Mutating a nanobody against a YbaK/aminoacyl-tRNA synthetase-associated domain-containing protein

The target, a YbaK/aminoacyl-tRNA synthetase-associated domain-containing protein: MNEHASPAGTADPVTPDSSATSGSSGSSDGRVTAPFGNFPDVRRAVDCVAELAGPVAALLKEWDAELARAVRYVDTDPELADTAVFCAAYQVPVEASANCVVVAAKRGGETTLAAGVVLATTRLDVNKAVRGHLGARKASFAPMDTAVGESGMEYGGITPVGLPAHWPLLIDAAVAATPWVLIGSGRRRGKLILPGAALAALPGAQVLDGLAT

The starting nanobody, numbered sequentially rather than by an antibody scheme: QVQLQESGGGLVQPGSSLRLSCAASGFTFKNSTMHWVRQAPGKGPEWVSSIQGSNGRANYATSVKGRFSISRDNPSKTLYLQMNSLRPEDSAVYYCARINADDPSPDFLGYEYRGQGTQVTVSS

Predicted starting complex, target first:
């Protein structure tokens, strides 16, 4: 288990196991295709607000409408915590999975929170890259209760979509260069799939080279 | 239907500037996030820059940040890329593209492109 990242991936038995949407009975009813995975029911996240953490749904409502419409929501088994097991089960390229890691940075007597987004095949470089970029004396992974409480998201589901706008959001260049990434939904259940380049449009987002090791 | 036609490329020396243009039609340009993607011979496509339709917010690949500037003119449905301080590693065919939220394509980084691209060659 990756105790340094707020784990994204856990998943529960996906309901009906076959077929991406094969019938096209309605117009734009929120069902779409995904660029990867064996998900039986792929929806636009904007049509799944009940399945999303509140801050995630709120961001999608206010975000650029085209970008928001590009976000897919898929139901997943919250018990599949291991990235390799999760990706194998859902046929997700492991190179497309990204983790959102909350960092506590200290300057003087003040602690501020930030988030870093790196591919799941890598690790966030907290001490060199994040600390250096933020100009902090010390940086560490945020305590679980703090990350959950301030983000309004669940542990294991923390996602860059909908984080507090005043948090620095650092996107590794490799993530931004990935055509489509899988990230958390803000809840332990469910995942989002969106273009990596769209993450640069999130509030407070900055694309950085060398954020991962 | 959707048409994207790139222009403005050429053969230049290192340190030179070029301005690429992309004429767009067949979709609601002002609502679409637009992108530049480049492909060098024998390499896969590489995202270069994007600019949102709604608020004009832009972002750049780290390899071009500070040297390239993306812009758009919504009335004329034209996307631009100002490329300054060009380097040999910028040599590629440059495409303008959009993400088709309804039908993503994995073969070109998920982008929809329709033009032939415009060749940029930077050589001494």
């Amino acid at each position: 288990m990756n105790e340094h990242a707020s784990p994204a991936g856990t998943a529960d038995p996906v309901t009906p196991d076959s077929s991406a949407t094969s019938g096209s009975s309605g117009s734009s009813d929120g069902r779409v295709t995904a660029p990867f995975g064996n998900f039986p029911d792929v929806r636009r996240a904007v049509d799944c607000v009940a399945e999303l953490a509140g801050p995630v749904a709120a961001l999608l409502k206010e975000w650029d409408a085209e970008l928001a419409r590009a976000v897919r929501y898929v139901d997943t088994d919250p018990e599949l915590a291991d990235t390799a097991v999760f990706c194998a089960a859902y046929q997700v390229p492991v190179e497309a999975s990204a983790n959102c890691v909350v960092v506590a940075a200290k300057r003087g007597g003040e602690t501020t929170l930030a988030a870093g987004v790196v591919l799941a095949t890598t690790r966030l470089d907290v001490n060199k890259a994040v600390r250096g970029h933020l100009g902090a004396r010390k940086a560490s992974f945020a305590p679980m209760d703090t990350a959950v409480g301030e983000s309004g998201m669940e542990y294991g589901g923390i996602t860059p979509v909908g984080l507090p706008a005043h948090w620095p959001l650092l996107i590794d260049a490799a993530v931004a260069a990935t055509p489509w990434v899988l990230i958390g939904s803000g809840r332990r259940r469910g995942k989002l799939i969106l273009p990596g380049a769209a993450l640069a449009a999130l509030p407070g987002a900055q694309v950085l080279d060398g954020l991962a090791t | 239907q959707v048409q994207l036609q790139e222009s403005g490329g050429g053969l230049v020396q290192p340190g030179s500037s070029l301005r690429l243009s992309c004429a767009a039609s067949g979709f609601t340009f002002k609502n679409s996030t637009m992108h530049w993607v480049r492909q060098a011979p024998g390499k896969g496509p590489e995202w270069v820059s994007s600019i949102q339709g709604s608020n004009g917010r832009a972002n750049y690949a780290t390899s071009v940040k500070g040297r390239f500037s993306i812009s758009r003119d919504n009335p004329s449905k034209t996307l631009y890329l100002q490329m300054n301080s060009l380097r040999p590693e910028d040599s590629a065919v440059y495409y303008c593209a959009r993400i088709n939220a309804d039908d993503p394509s994995p073969d070109f980084l998920g982008y929809e492109y329709r033009g032939q691209g415009t060749q940029v060659t930077v050589s001494s």

Every structure and effect on binding here was computed rather than measured, and is at best a reasonable guess.

1. The combination S32N, N59H and I99Q merited a look, because it was predicted to impair binding. It altered one residue in each of the binder's CDR loops, including a swap of hydrophobic Ile99 for a polar amide. Neither it nor the starting design could be placed reliably on the target, so contacts could not explain the loss. The start remained the baseline.

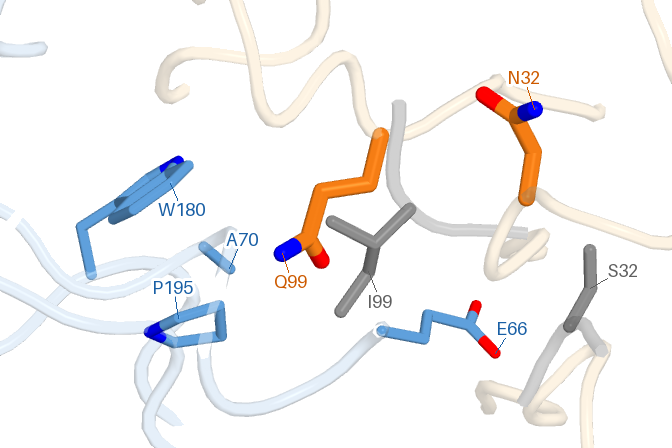
I99Q and S32N near target Glu66, Ala70, Trp180 and Pro195, with old side chains gray, new ones orange and target residues blue. The close-ups each come from a single predicted structure, whose polar contacts are dashed; the text goes by what most predictions agree on, which may be fewer bonds.

2. With S54R, R57F and A101V included, the binder was expected to track the baseline closely. In CDR3, Val101 rested against target Ala70 and hydrogen-bonded through its backbone to target Arg44 and Arg72. In CDR2, Phe57 only grazed target Ala200 and Ala205, and Arg54 found no lasting partner. These contacts brought no clear advantage, and the mutations were dropped.

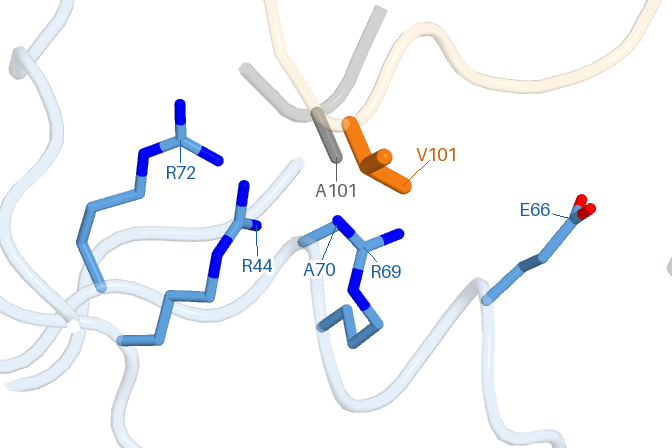
A101V near target Arg44, Ala70 and Arg72.

3. Relative to the baseline, I99Y, A101E and Y111W together were predicted to bind worse. They gave CDR3 two larger aromatic side chains and another negative charge, but no dependable binding geometry emerged to show which mattered.

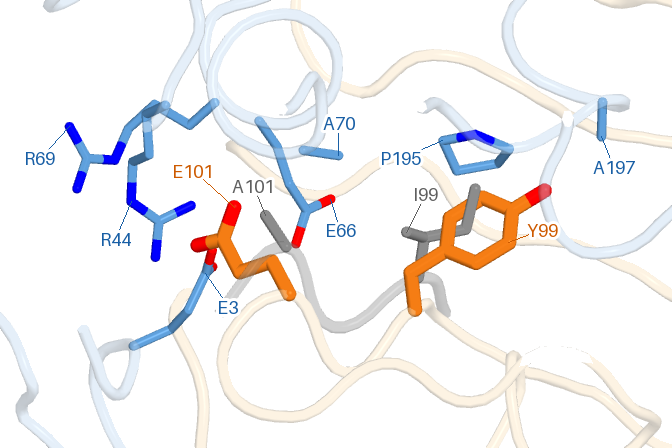
A101E and I99Y near target Arg44, Ala70 and Pro195, with the old binder laid onto the new pose.

4. Next came N59F and A101Q, and the mutant was modelled as a looser binder than the baseline. An aromatic ring replaced an amide in CDR2, while a longer polar side chain replaced a methyl in CDR3. Their target partners could not be assigned.

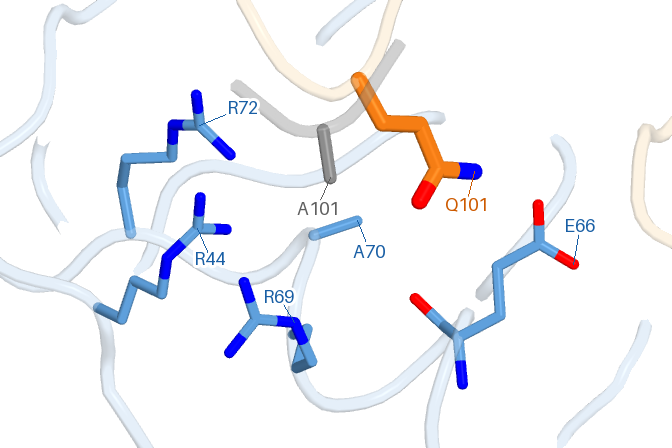
A101Q near target Arg44, Glu66, Ala70 and Arg72.

5. It seemed from the prediction that the R57L and N59L mutant bound about as strongly as the baseline. Two leucines made CDR2 more hydrophobic and removed a positive charge, yet the binder's placement stayed uncertain. Neither was kept.

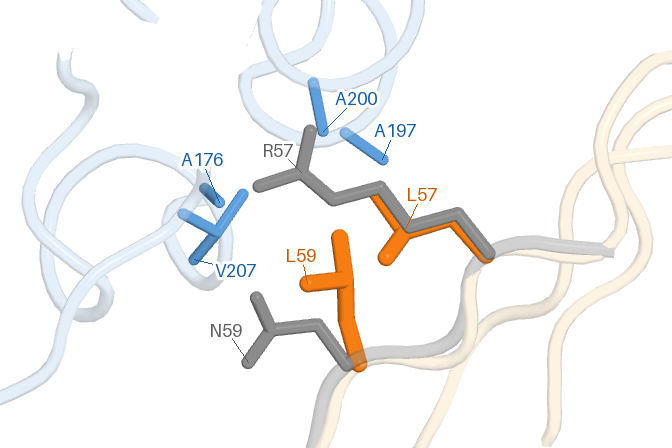
R57L and N59L near target Ala197, Ala200 and Val207, with the old binder superposed on the new pose.

6. The prediction flagged A101H, G110V and Y111D as a possible draw on affinity. CDR3 gained an imidazole, lost a flexible glycine and traded an aromatic ring for an acid. With neither design convincingly docked, the tie said little about what these positions tolerated, and the baseline stood.

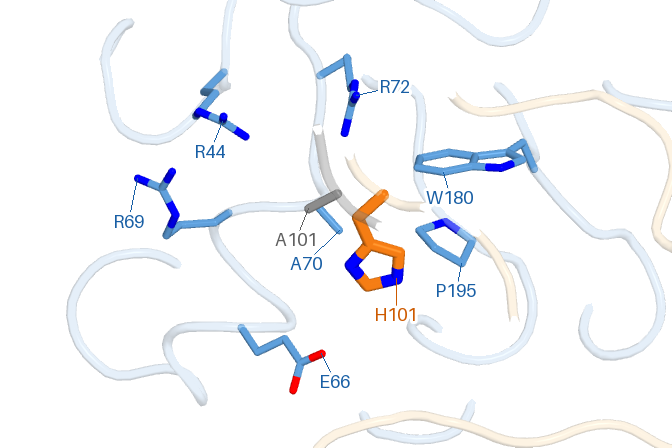
A101H near target Arg44, Ala70, Arg72 and Trp180.

7. The pair N31H and G110Y deserved a look, because it weakened predicted binding. It put an imidazole in CDR1 and a bulky ring in place of the CDR3 glycine. Losing glycine can restrict a loop, but no trustworthy contacts were available to establish a cause.

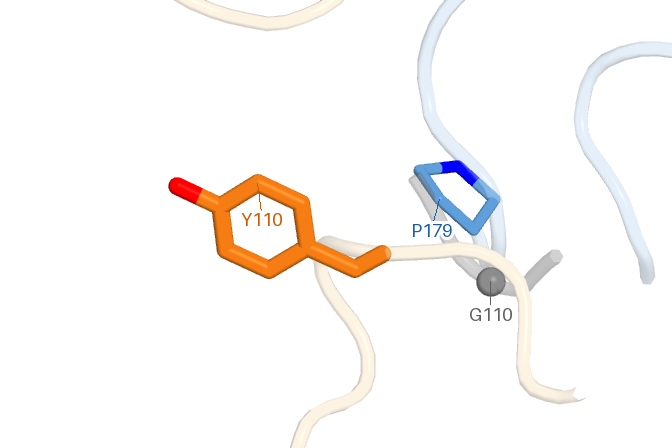
G110Y near target Pro179, with the old binder overlaid on the new pose.

8. As long as T33K, N59E and G110R were included, the binder was expected to underperform the baseline. Each loop received a charged side chain. Such groups are costly to bury without partners, though the complex was too uncertain to show whether that happened.

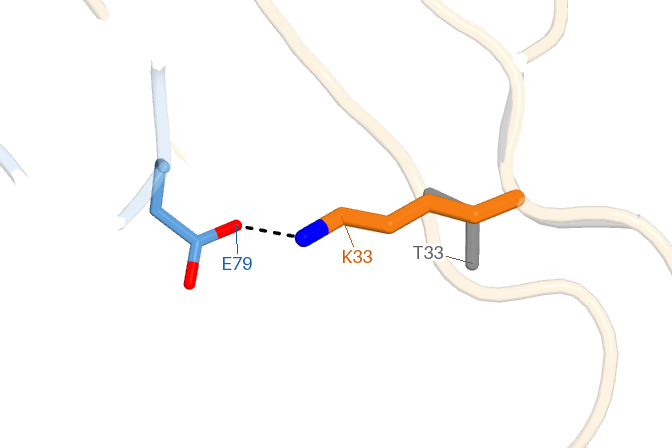
Binder mutation T33K near target Glu79, with the old binder laid onto the new pose.

9. Compared with the baseline, I99S, A101M and P104S probably bound worse, according to the prediction. Within CDR3, serines replaced a branched hydrophobe and a rigid proline, while position 101 grew longer. The interface again remained unresolved.

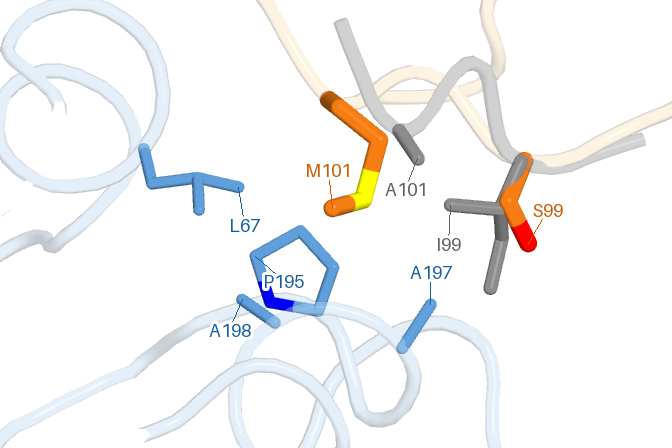
A101M and I99S near target Leu67, Pro195, Ala197 and Ala198, with the old binder superposed on the new pose.

10. The mutations under evaluation were N59Q, P104D and L109F, and they gave a looser predicted binder. The CDR2 amide lengthened, and CDR3 exchanged proline for an acid and leucine for an aromatic ring. No reliable contacts explained the loss, and the baseline was still the starting design.

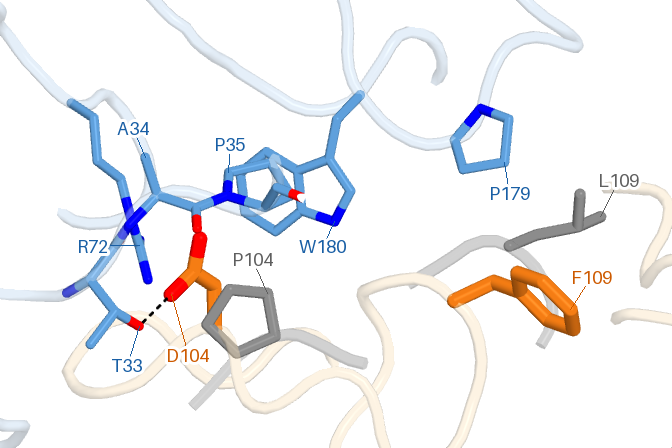
P104D and L109F near target Thr33, Pro35, Pro179 and Trp180.

11. The R57Y and F108Y mutant appeared, in the prediction, to bind more strongly than the baseline. The binder now had a defined position, with Tyr57 in CDR2 lying against target Gly204 and hydrogen-bonding to the backbone of target Ala205. Tyrosine plausibly suited this loop, where small residues leave backbone accessible to a flat ring and a hydroxyl. Tyr108 in CDR3 made no persistent contact, though neither mutation was tested alone. Both entered the new baseline.

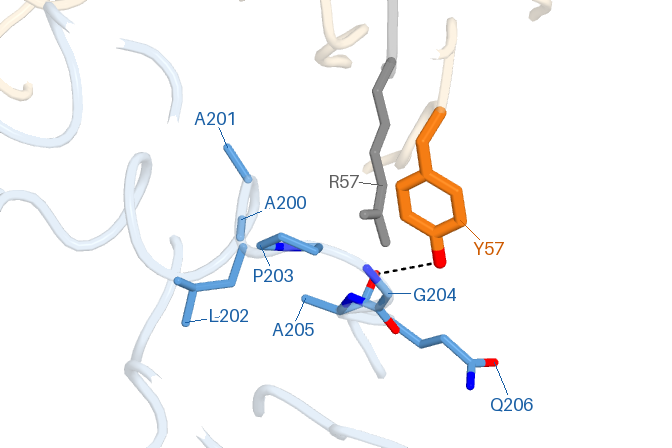
R57Y near target Pro203, Gly204 and Ala205.

12. The flag on N31Y, D103S and E112F was a large predicted affinity gain. In CDR3, Glu112 had lacked a stable partner, whereas Phe112 packed against target Ala197. Asp103 had brushed target His4, Arg72 and Trp180, and Ser103 brushed only Arg72. In CDR1, Tyr31 skimmed target Asp64, as Asn31 had.

The binder also shifted. Its Ser32 gained a hydrogen bond to target Glu66, its His35 met target Ala197, and its Thr62 formed a backbone-to-backbone hydrogen bond with target Val207. Binder Thr33, Thr62 and Ile99 lost contacts with target Asp64, Asp209 and Leu67, respectively. Replacing an acid with a ring beside a nonpolar patch may have improved the fit, but no single mutation could be credited. All three were carried forward.

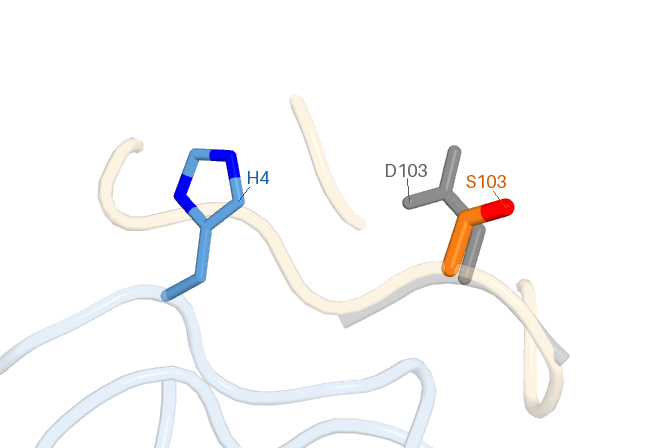
D103S near target His4.

13. The set Y31F, R98S and Y108F was worth a look, because it sharply impaired predicted binding. In the baseline's CDR3, Arg98 formed a salt bridge with target Glu66, while Tyr108 hydrogen-bonded to the backbone of target Ala176 and lay against Ala177, Thr178 and Pro179. Ser98 lost its hold on the target, and Phe108, lacking the hydroxyl, kept only Pro179. Phe31 still skimmed target Asp64.

Binder Ser32, Tyr57 and Thr62 also lost hydrogen bonds, which new contacts from binder Thr33, Thr62 and Lys65 apparently did not offset. The missing charge, the missing hydroxyl or both could have driven the loss. The baseline was retained.

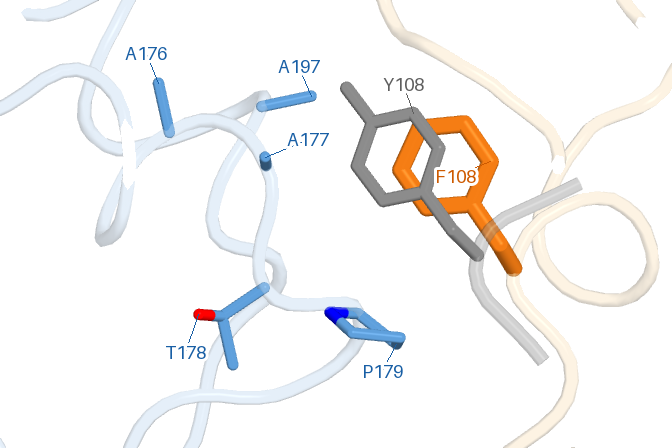
Y108F near target Ala176, Ala177, Thr178 and Pro179.

14. With T33N and Y108F included, the binder was expected to fall far short of the baseline. In CDR1, Asn33 kept threonine's contact with target Leu67 and added Asp64. Phe108 again retained only target Pro179. Binder Thr62 traded target Val207 and Leu208 for Asp209, and binder Tyr111 lost its hydrogen bond to target Ala197, although binder Ala101 gained one to target Arg44. Two large losses sharing Y108F suggested that the hydroxyl mattered, without isolating it. Neither mutation was kept.

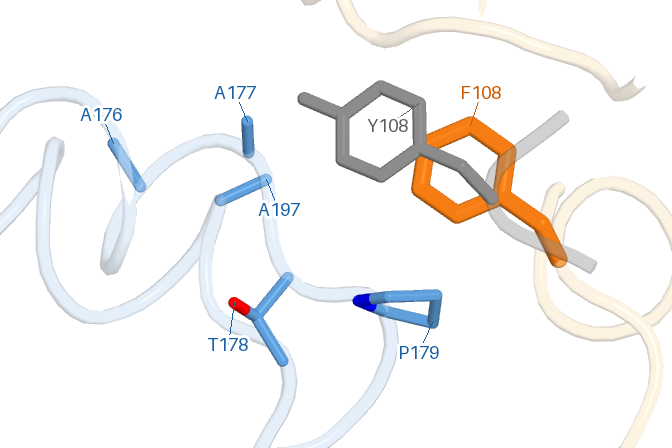
Y108F near target Ala176, Pro179 and Ala197.

15. Relative to the baseline, N59M and P104Y were predicted to bind about equally well. In CDR2, Asn59 had hydrogen-bonded to the backbone of target Ala200 and Ala205, whereas Met59 leaned on Ala201 and Ala205. In CDR3, Pro104 had touched target Thr33, Pro35 and Trp180, and Tyr104 reached only Thr33. Binder Thr33, Tyr57 and Ile99 gained contacts while His35, Trp47 and Thr62 lost some. The exchanges may have cancelled out, and the baseline stayed.

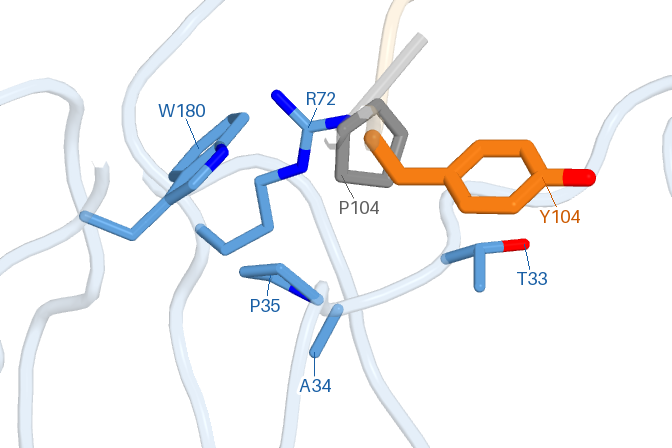
P104Y near target Thr33, Pro35 and Trp180.

The best design was mutant 12, carrying N31Y, R57Y, D103S, F108Y and E112F: QVQLQESGGGLVQPGSSLRLSCAASGFTFKYSTMHWVRQAPGKGPEWVSSIQGSNGYANYATSVKGRFSISRDNPSKTLYLQMNSLRPEDSAVYYCARINADSPSPDYLGYFYRGQGTQVTVSS

It was predicted to bind far better than the start, with moderate confidence in its interface.

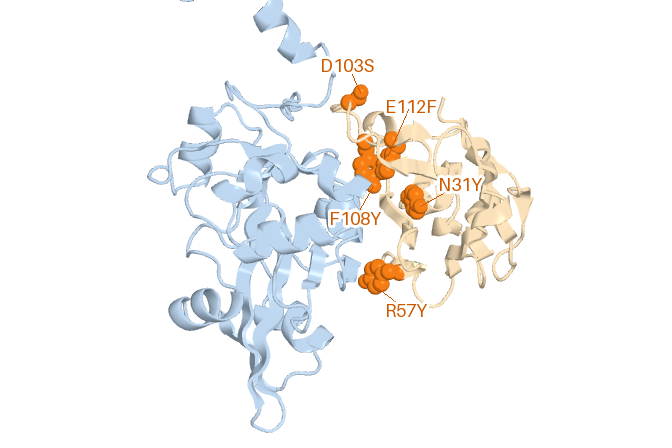
The whole final complex, with the target pale blue, the binder pale orange and side chains that differ from the start as orange spheres.

Overall, the predictions favored a binder that covered the target's alanine- and proline-rich surface with nonpolar side chains. Binder Trp47, Ile99, Tyr111 and Phe112, together with His35, gathered around target Pro195 to Ala200. The favored design also hydrogen-bonded to accessible target backbone, with Tyr108 reaching Ala176, Tyr57 reaching Gly204, and the backbone of framework Thr62 pairing with Val207. Its charged contacts were complementary, matching binder Arg98 with target Glu66 and binder Asp102 with target Arg44.

Binder positions 59 and 104 looked more permissive, accepting methionine and tyrosine together. The predictions argued most strongly against removing the Tyr108 hydroxyl and, less certainly, against shortening Arg98. Mutants that replaced Ile99 also consistently fared worse, though their placement was uncertain. Because mutations always came in groups, each of these preferences remained an inference.